Interviewer: What surface of the target does this nanobody cover?

Designer: A mostly helical face of a STAS domain-containing protein from Pseudomonadota, where hydrophobic side chains lie among polar and charged ones. The structures, and whether each change helps or hurts binding, are computed and have not been confirmed by measurement.

Interviewer: The target sequence is: MSQMTVEDANTWHLSGELTFATVSALFAELHQRAQQTWPQTIDLRDVTHTDSAGLALLIELRRQTQNSPLVFRNLPTQMMTLANVHSVQALLI

The starting nanobody, our first baseline, is: EVQLQESGGGLVQAGGSLRLSCAASGSNLNLLYAGWYRQAPGKQREVVAVIIGRSPPDYVDSVKGRFTISRDNAKNTVYLQMNSLKPEDTAVYYCNVVSRRSGGQQEWGKGTLVTVSS

Predicted structure:
Amino acid sequence: MSQMTVEDANTWHLSGELTFATVSALFAELHQRAQQTWPQTIDLRDVTHTDSAGLALLIELRRQTQNSPLVFRNLPTQMMTLANVHSVQALLI
Amino acid sequence: EVQLQESGGGLVQAGGSLRLSCAASGSNLNLLYAGWYRQAPGKQREVVAVIIGRSPPDYVDSVKGRFTISRDNAKNTVYLQMNSLKPEDTAVYYCNVVSRRSGGQQEWGKGTLVTVSS
């Protein structure tokens, strides 16, 4: 499924799938948009499906923004379950 | 602009191994994402293995334990070691990268054919 994204000045909205199938294109889109500046928050309320690749994407985005860390809001339950299994939940909160 | 050159495909018997390489041309790249995809005849292209940033490599279930993705940042090259190959692994394999040099654009290789005979 295609990833659809809604943005505003301080918050970017991710929706649809955050999975192996979508992370390359989404990663590219995020970095193209971030060439000017990163947002403060990425809202995940409309992410419908995720997997370990989606988790790795968020972890890498947090690593890239260490100086002003991205805030992730509305993390899907499936993603929090994955993060707990891999003992990386602290990297998302 | 980044150009990708793939190699290592070919014909192999089931149970055999192949190593695919994907060399990115141009100046030193800062790879943000590297992945291997495959497309079997009549099917949609699917991801098989990825490296996202500095996270550990990750794989779809059907290849986990048999395939290993790696990269050599000094050579701007991504590898896919494929072991214990099965006929269902037969496909054209594509390399995909996202780098800061390309302005965050996805770059795709032209593909290399892997045929696994039973």

Numbering runs sequentially along each chain, without an antibody scheme. What about glycine in place of the nanobody's Asp58, with tryptophan in place of Arg100?

Designer: Asp58, in CDR2, rests against target Phe20 and hydrogen-bonds to target Ser52; Arg100, in CDR3, grazes target His31. The pair is predicted to be strongly deleterious. No reliable pose emerges, and neither change can be blamed alone.

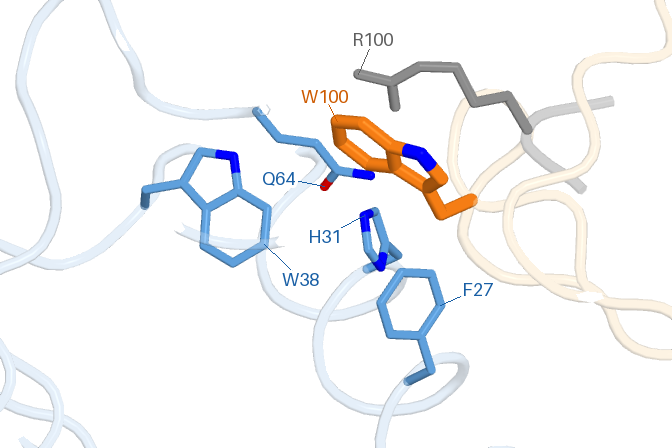
Tryptophan in place of Arg100, overlaid on the baseline pose, with the old side chain gray, the new one orange, and target Phe27, His31, Trp38 and Gln64 blue. Throughout, dashed lines are the polar contacts of just the one model drawn; a bond that most other predictions lack is treated as absent in the text.

Interviewer: And glutamate in place of Gly53?

Designer: This CDR2 glycine lightly touches target Glu60. The change is predicted to weaken binding greatly. The pose is uncertain, but crowding or repulsion between the acids is plausible.

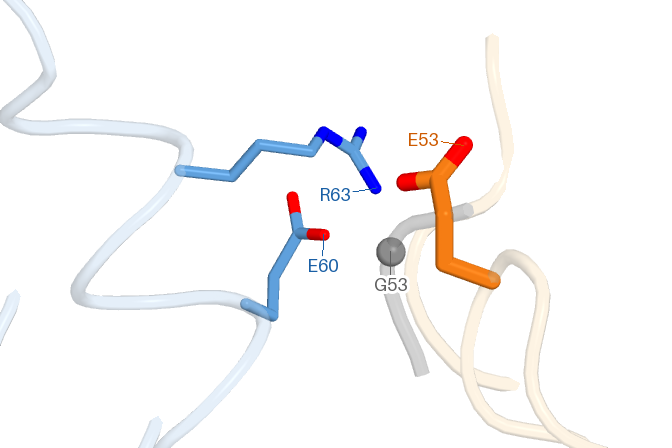
Glutamate in place of Gly53, with target Glu60 and Arg63.

Interviewer: Glutamate in place of Tyr59?

Designer: Tyr59, in CDR2, only brushes target Phe20. This candidate is predicted to improve binding and becomes the baseline. Glutamate is equally peripheral, and although binder Ile52 gains contact with target Val23, the contacts offer no clear explanation.

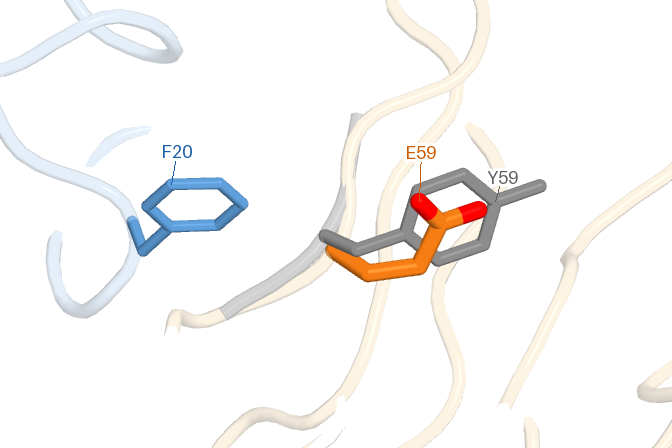
Glutamate in place of Tyr59, with target Phe20.

Interviewer: What does aspartate in place of Ser55 do?

Designer: Ser55, in CDR2, skims target Ala56. The change is predicted to impair binding. Aspartate sits more snugly against that alanine but approaches target Glu60, so charge repulsion probably outweighs the packing.

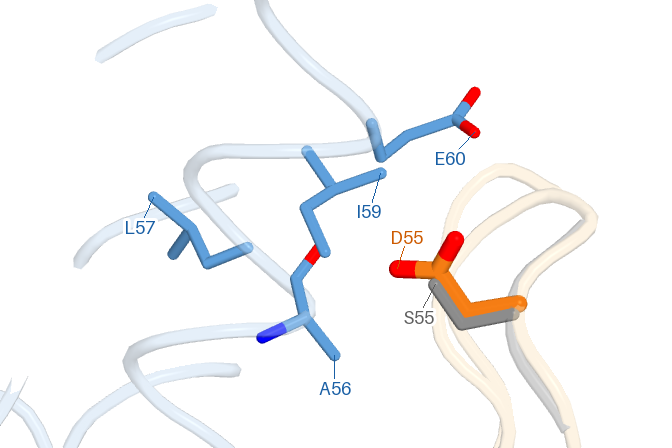
Aspartate in place of Ser55, with target Ala56 and Glu60.

Interviewer: Aspartate in place of Tyr33?

Designer: Tyr33, in CDR1, lies against target Ser24. Aspartate is predicted to be severely deleterious, leaving no dependable pose. A short, charged side chain probably suits the neighboring target Val23 and Phe27 poorly.

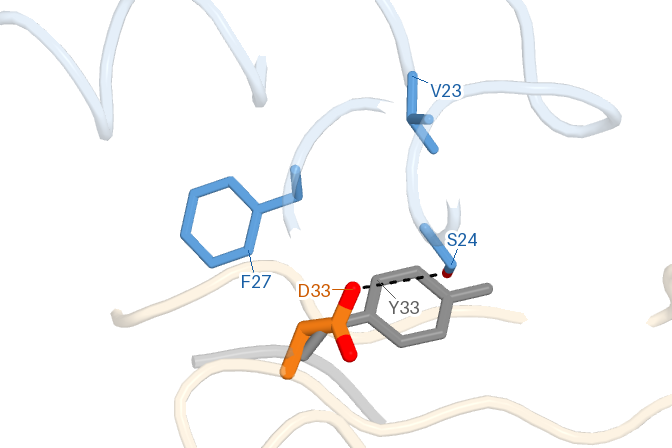
Aspartate in place of Tyr33, with target Val23, Ser24 and Phe27.

Interviewer: Suppose aspartate in place of Ser55 comes with glutamine in place of Arg100?

Designer: Ser55 grazes target Ala56, and Arg100 grazes target His31 and Gln64. The combination is predicted to weaken binding. Glutamine makes no lasting contact, and the apparent repulsion between aspartate and target Glu60 persists.

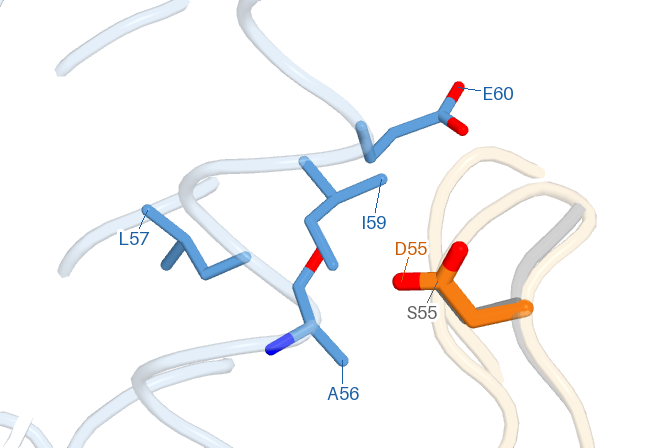
Aspartate in place of Ser55, with target Ala56, Leu57, Ile59 and Glu60.

Interviewer: Phenylalanine in place of Leu32?

Designer: Leu32, in CDR1, nestles against target Phe27 and His31. The change is predicted to be deleterious. The ring also reaches target Gln64, but binder Arg54 loses its backbone hydrogen bond to target Glu60, suggesting that the bulk displaces CDR2.

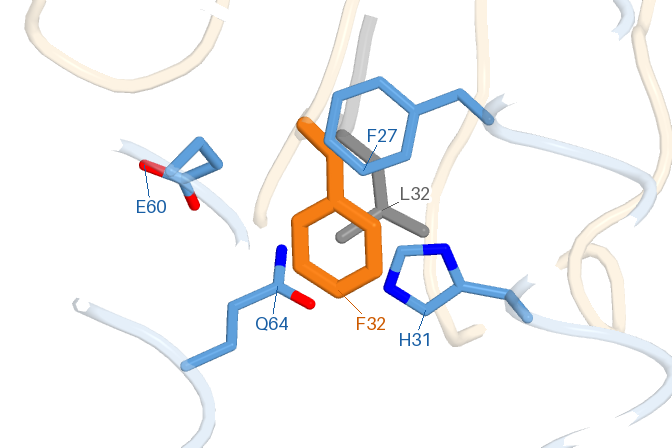
Phenylalanine in place of Leu32, with target Phe27, His31, Glu60 and Gln64.

Interviewer: How about glycine in place of Ser55, plus aspartate in place of Gly103?

Designer: Ser55 brushes target Ala56, while Gly103, in CDR3, makes a backbone hydrogen bond to target Gln35. Together the changes are predicted to impair binding. Gly55 loses contact, and Asp103 merely skims target Gln32 and Gln35 without that bond. Either loss could matter.

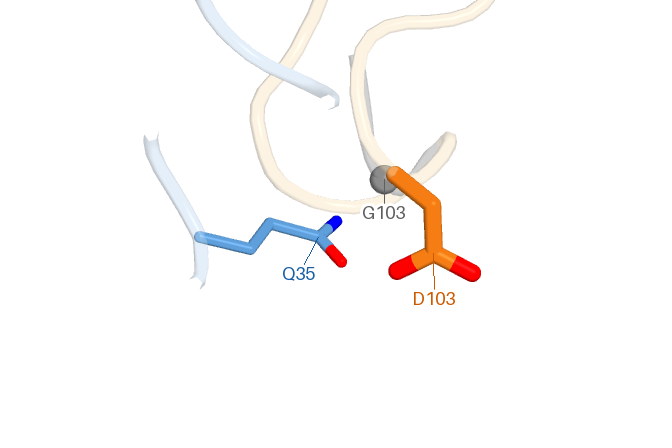
Aspartate in place of Gly103, with target Gln35.

Interviewer: Leucine in place of Tyr33, with glutamate in place of Gln105?

Designer: Tyr33 meets target Ser24; Gln105, in CDR3, just reaches target Ala28 and Gln32. The pair is predicted to be neutral, so the baseline stays. Leucine contacts target Ser24 and Phe27, and glutamate leans on target Gln32, with no evident net benefit.

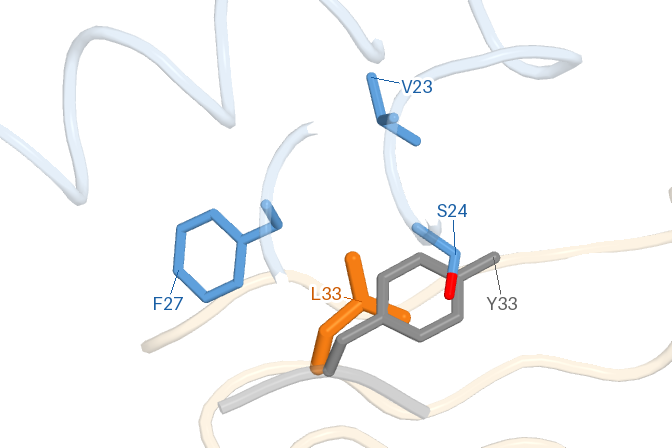
Leucine in place of Tyr33, with target Val23, Ser24 and Phe27.

Interviewer: Arginine in place of Gly104?

Designer: Gly104, in CDR3, lightly touches target Ala28, His31 and Gln32. Arginine is predicted to weaken binding. It only grazes target Gln32, while binder Gly103 loses its bond to target Gln35, apparently without compensation.

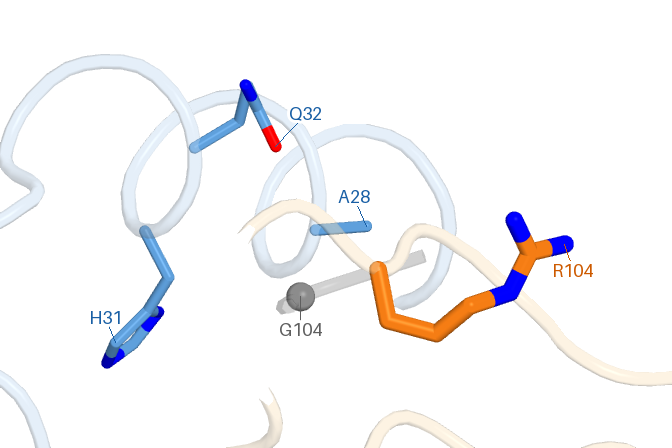
Arginine in place of Gly104, with target Ala28, His31 and Gln32.

Interviewer: And tyrosine in place of Gly104?

Designer: Starting from those same light contacts, tyrosine is predicted to strengthen binding, and it joins the baseline. Gly103 again loses its bond, but Tyr104 lies against target His31 and Gln35 and makes a backbone hydrogen bond to target Gln32, which probably more than repays the loss.

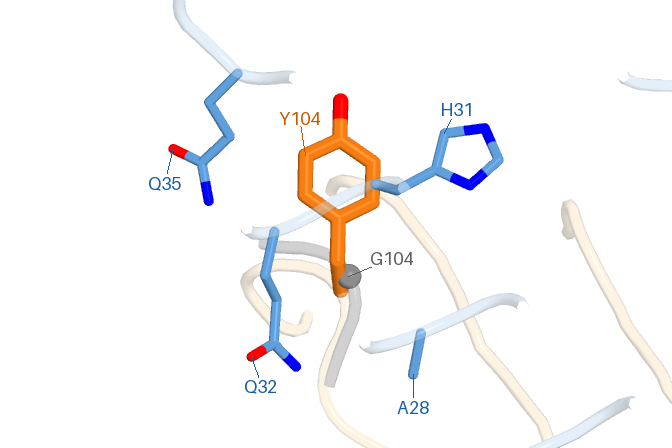
Tyrosine in place of Gly104, with target His31, Gln32 and Gln35.

Interviewer: Phenylalanine in place of Ser55, with histidine in place of Tyr104?

Designer: Ser55 skims target Ala56 and Glu60; Tyr104 engages target His31, Gln32 and Gln35. This candidate is predicted to impair binding sharply. Yet phenylalanine packs against target Ala56 and Ile59, and histidine keeps tyrosine's partners, adding a hydrogen bond to target Gln35. These contacts don't explain the drop.

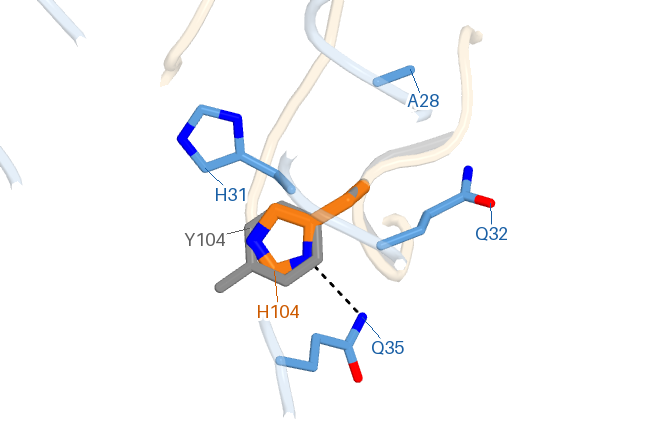
Histidine in place of Tyr104, with target His31, Gln32 and Gln35.

Interviewer: What about asparagine in place of Ser55, with isoleucine in place of Val98?

Designer: Ser55 has those same glancing contacts, and Val98, in CDR3, rests on target Ala28. The pair is predicted to be beneficial and is carried forward. Asparagine hydrogen-bonds to the backbone of target Ala56 without aspartate's charge, while isoleucine spans target Ser24, Phe27 and Ala28. Either could be responsible, despite some packing lost by binder Leu32 and Ile52.

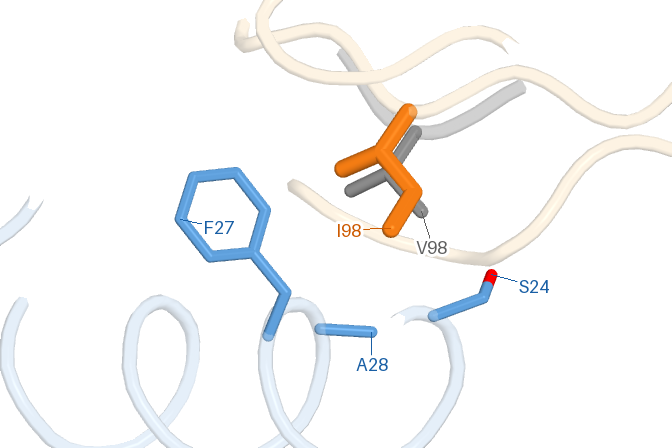
Isoleucine in place of Val98, with target Ser24, Phe27 and Ala28.

Interviewer: Glutamate in place of Asp58?

Designer: Asp58 contacts target Phe20 and hydrogen-bonds to target Ser52. The change is predicted to be neutral and is not kept. The longer acid preserves both interactions, which likely explains the tolerance.

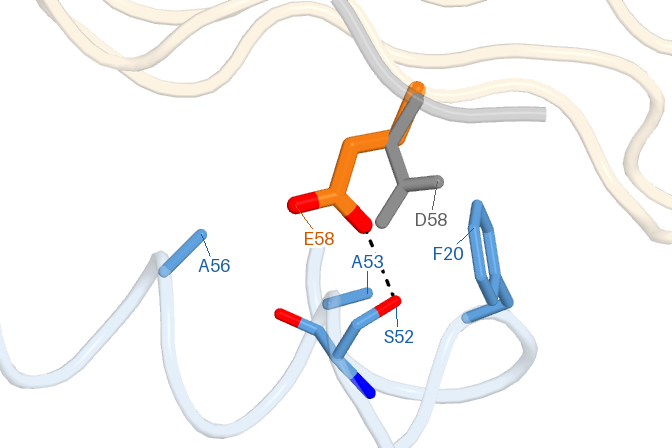
Glutamate in place of Asp58, with target Phe20 and Ser52.

Interviewer: Tyrosine in place of Arg54?

Designer: Arg54, in CDR2, makes a backbone hydrogen bond to target Glu60 and lies against the similarly charged target Arg63. Binding is predicted to stay about the same, so arginine remains. Tyrosine keeps the bond and packing, suggesting that the neighboring positive charges cost little.

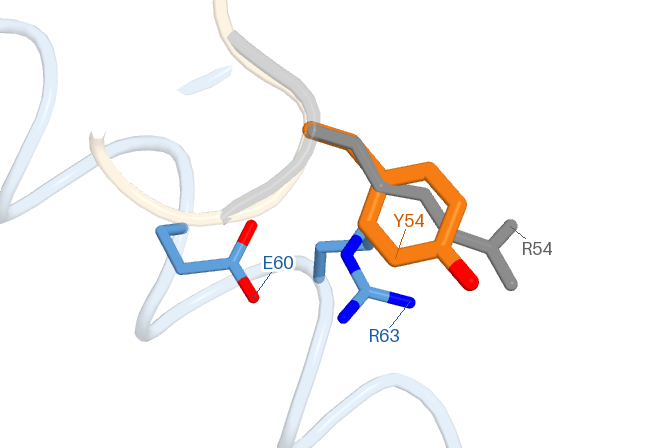
Tyrosine in place of Arg54, with target Glu60 and Arg63.

Interviewer: Leucine in place of Tyr33, by itself?

Designer: Tyr33 now touches target Ser24 and Phe27. The change is predicted to be neutral, leaving the baseline as it is. Leucine covers the same residues, so an aromatic ring seems dispensable.

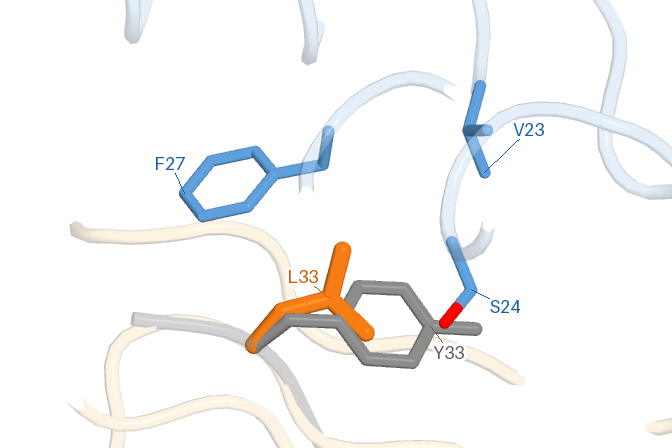
Leucine in place of Tyr33, with target Val23, Ser24 and Phe27.

Interviewer: Phenylalanine in place of Tyr33, with valine in place of Ala34?

Designer: Tyr33 still meets target Ser24 and Phe27; its CDR1 neighbor Ala34 has no persistent target contact. This candidate is predicted to improve binding and becomes the baseline. Phenylalanine adds target Val23, and binder Ile52 gains target Phe27 and Leu57, though it does so with Leu33 too. Shedding the hydroxyl may suit this hydrophobic patch, or valine, still off the interface, may help indirectly.

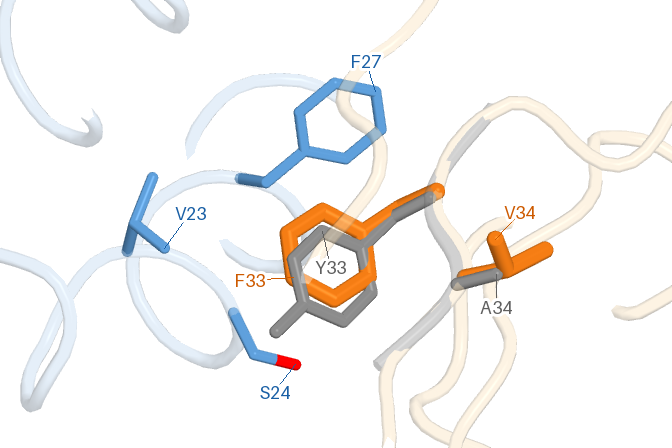
Phenylalanine in place of Tyr33 and valine in place of Ala34, with target Val23, Ser24 and Phe27.

Interviewer: Glutamate in place of Gln105, by itself?

Designer: Gln105 brushes target Gln32. The change is predicted to be neutral and is left out. Glutamate's contact is just as faint, so the charge probably matters little.

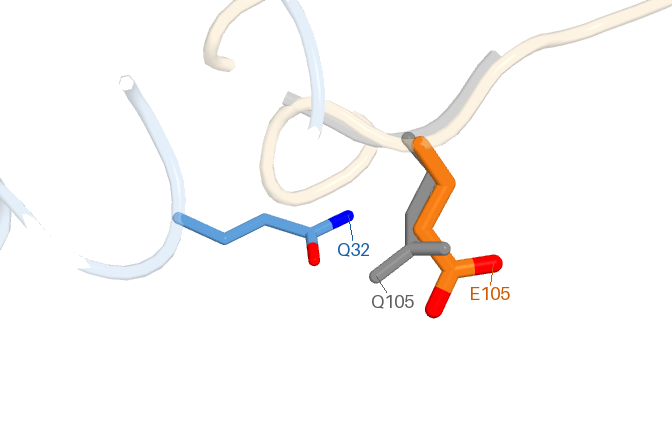
Glutamate in place of Gln105, with target Gln32.

Interviewer: Which design comes out best overall?

Designer: The one carrying Phe33, Val34, Asn55, Glu59, Ile98 and Tyr104. Together these are predicted to strengthen binding greatly over the start, with a confidently modelled interface.

Its sequence is: EVQLQESGGGLVQAGGSLRLSCAASGSNLNLLFVGWYRQAPGKQREVVAVIIGRNPPDEVDSVKGRFTISRDNAKNTVYLQMNSLKPEDTAVYYCNVISRRSGYQQEWGKGTLVTVSS

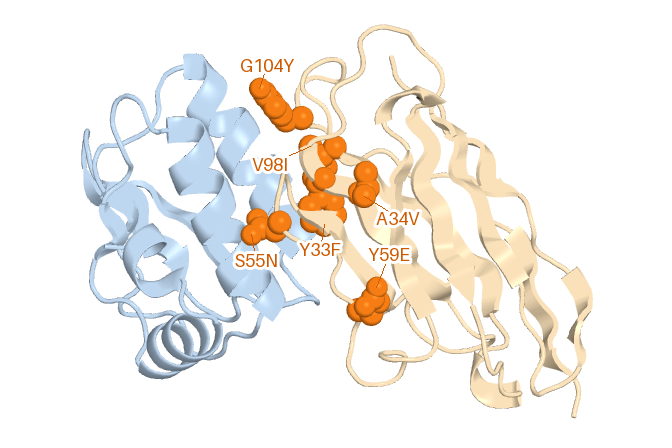
The whole complex, with the target pale blue, the nanobody pale orange and side chains that differ from the start as orange spheres.

Interviewer: So what does this target want from a binder?

Designer: The predictions favor a hydrophobic center, with binder Leu32, Phe33, Ile52 and Ile98 around target Phe27, and framework Val47, Val50 and Val60 against target Phe20. Hydrogen bonds complete it: binder Asn96 and Gln106 to target Ser24, either acid at binder position 58 to target Ser52, and the backbone at position 54 to target Glu60.

They also favor glutamate at binder position 59, for unclear reasons, and tyrosine at 104, against target His31 and Gln35. Uncharged Asn55 with Ile98, and Phe33 with Val34, are supported only as pairs. The predictions argue against acids at binder positions 53 and 55, near target Glu60, and against aspartate at 33, phenylalanine at 32 and arginine at 104.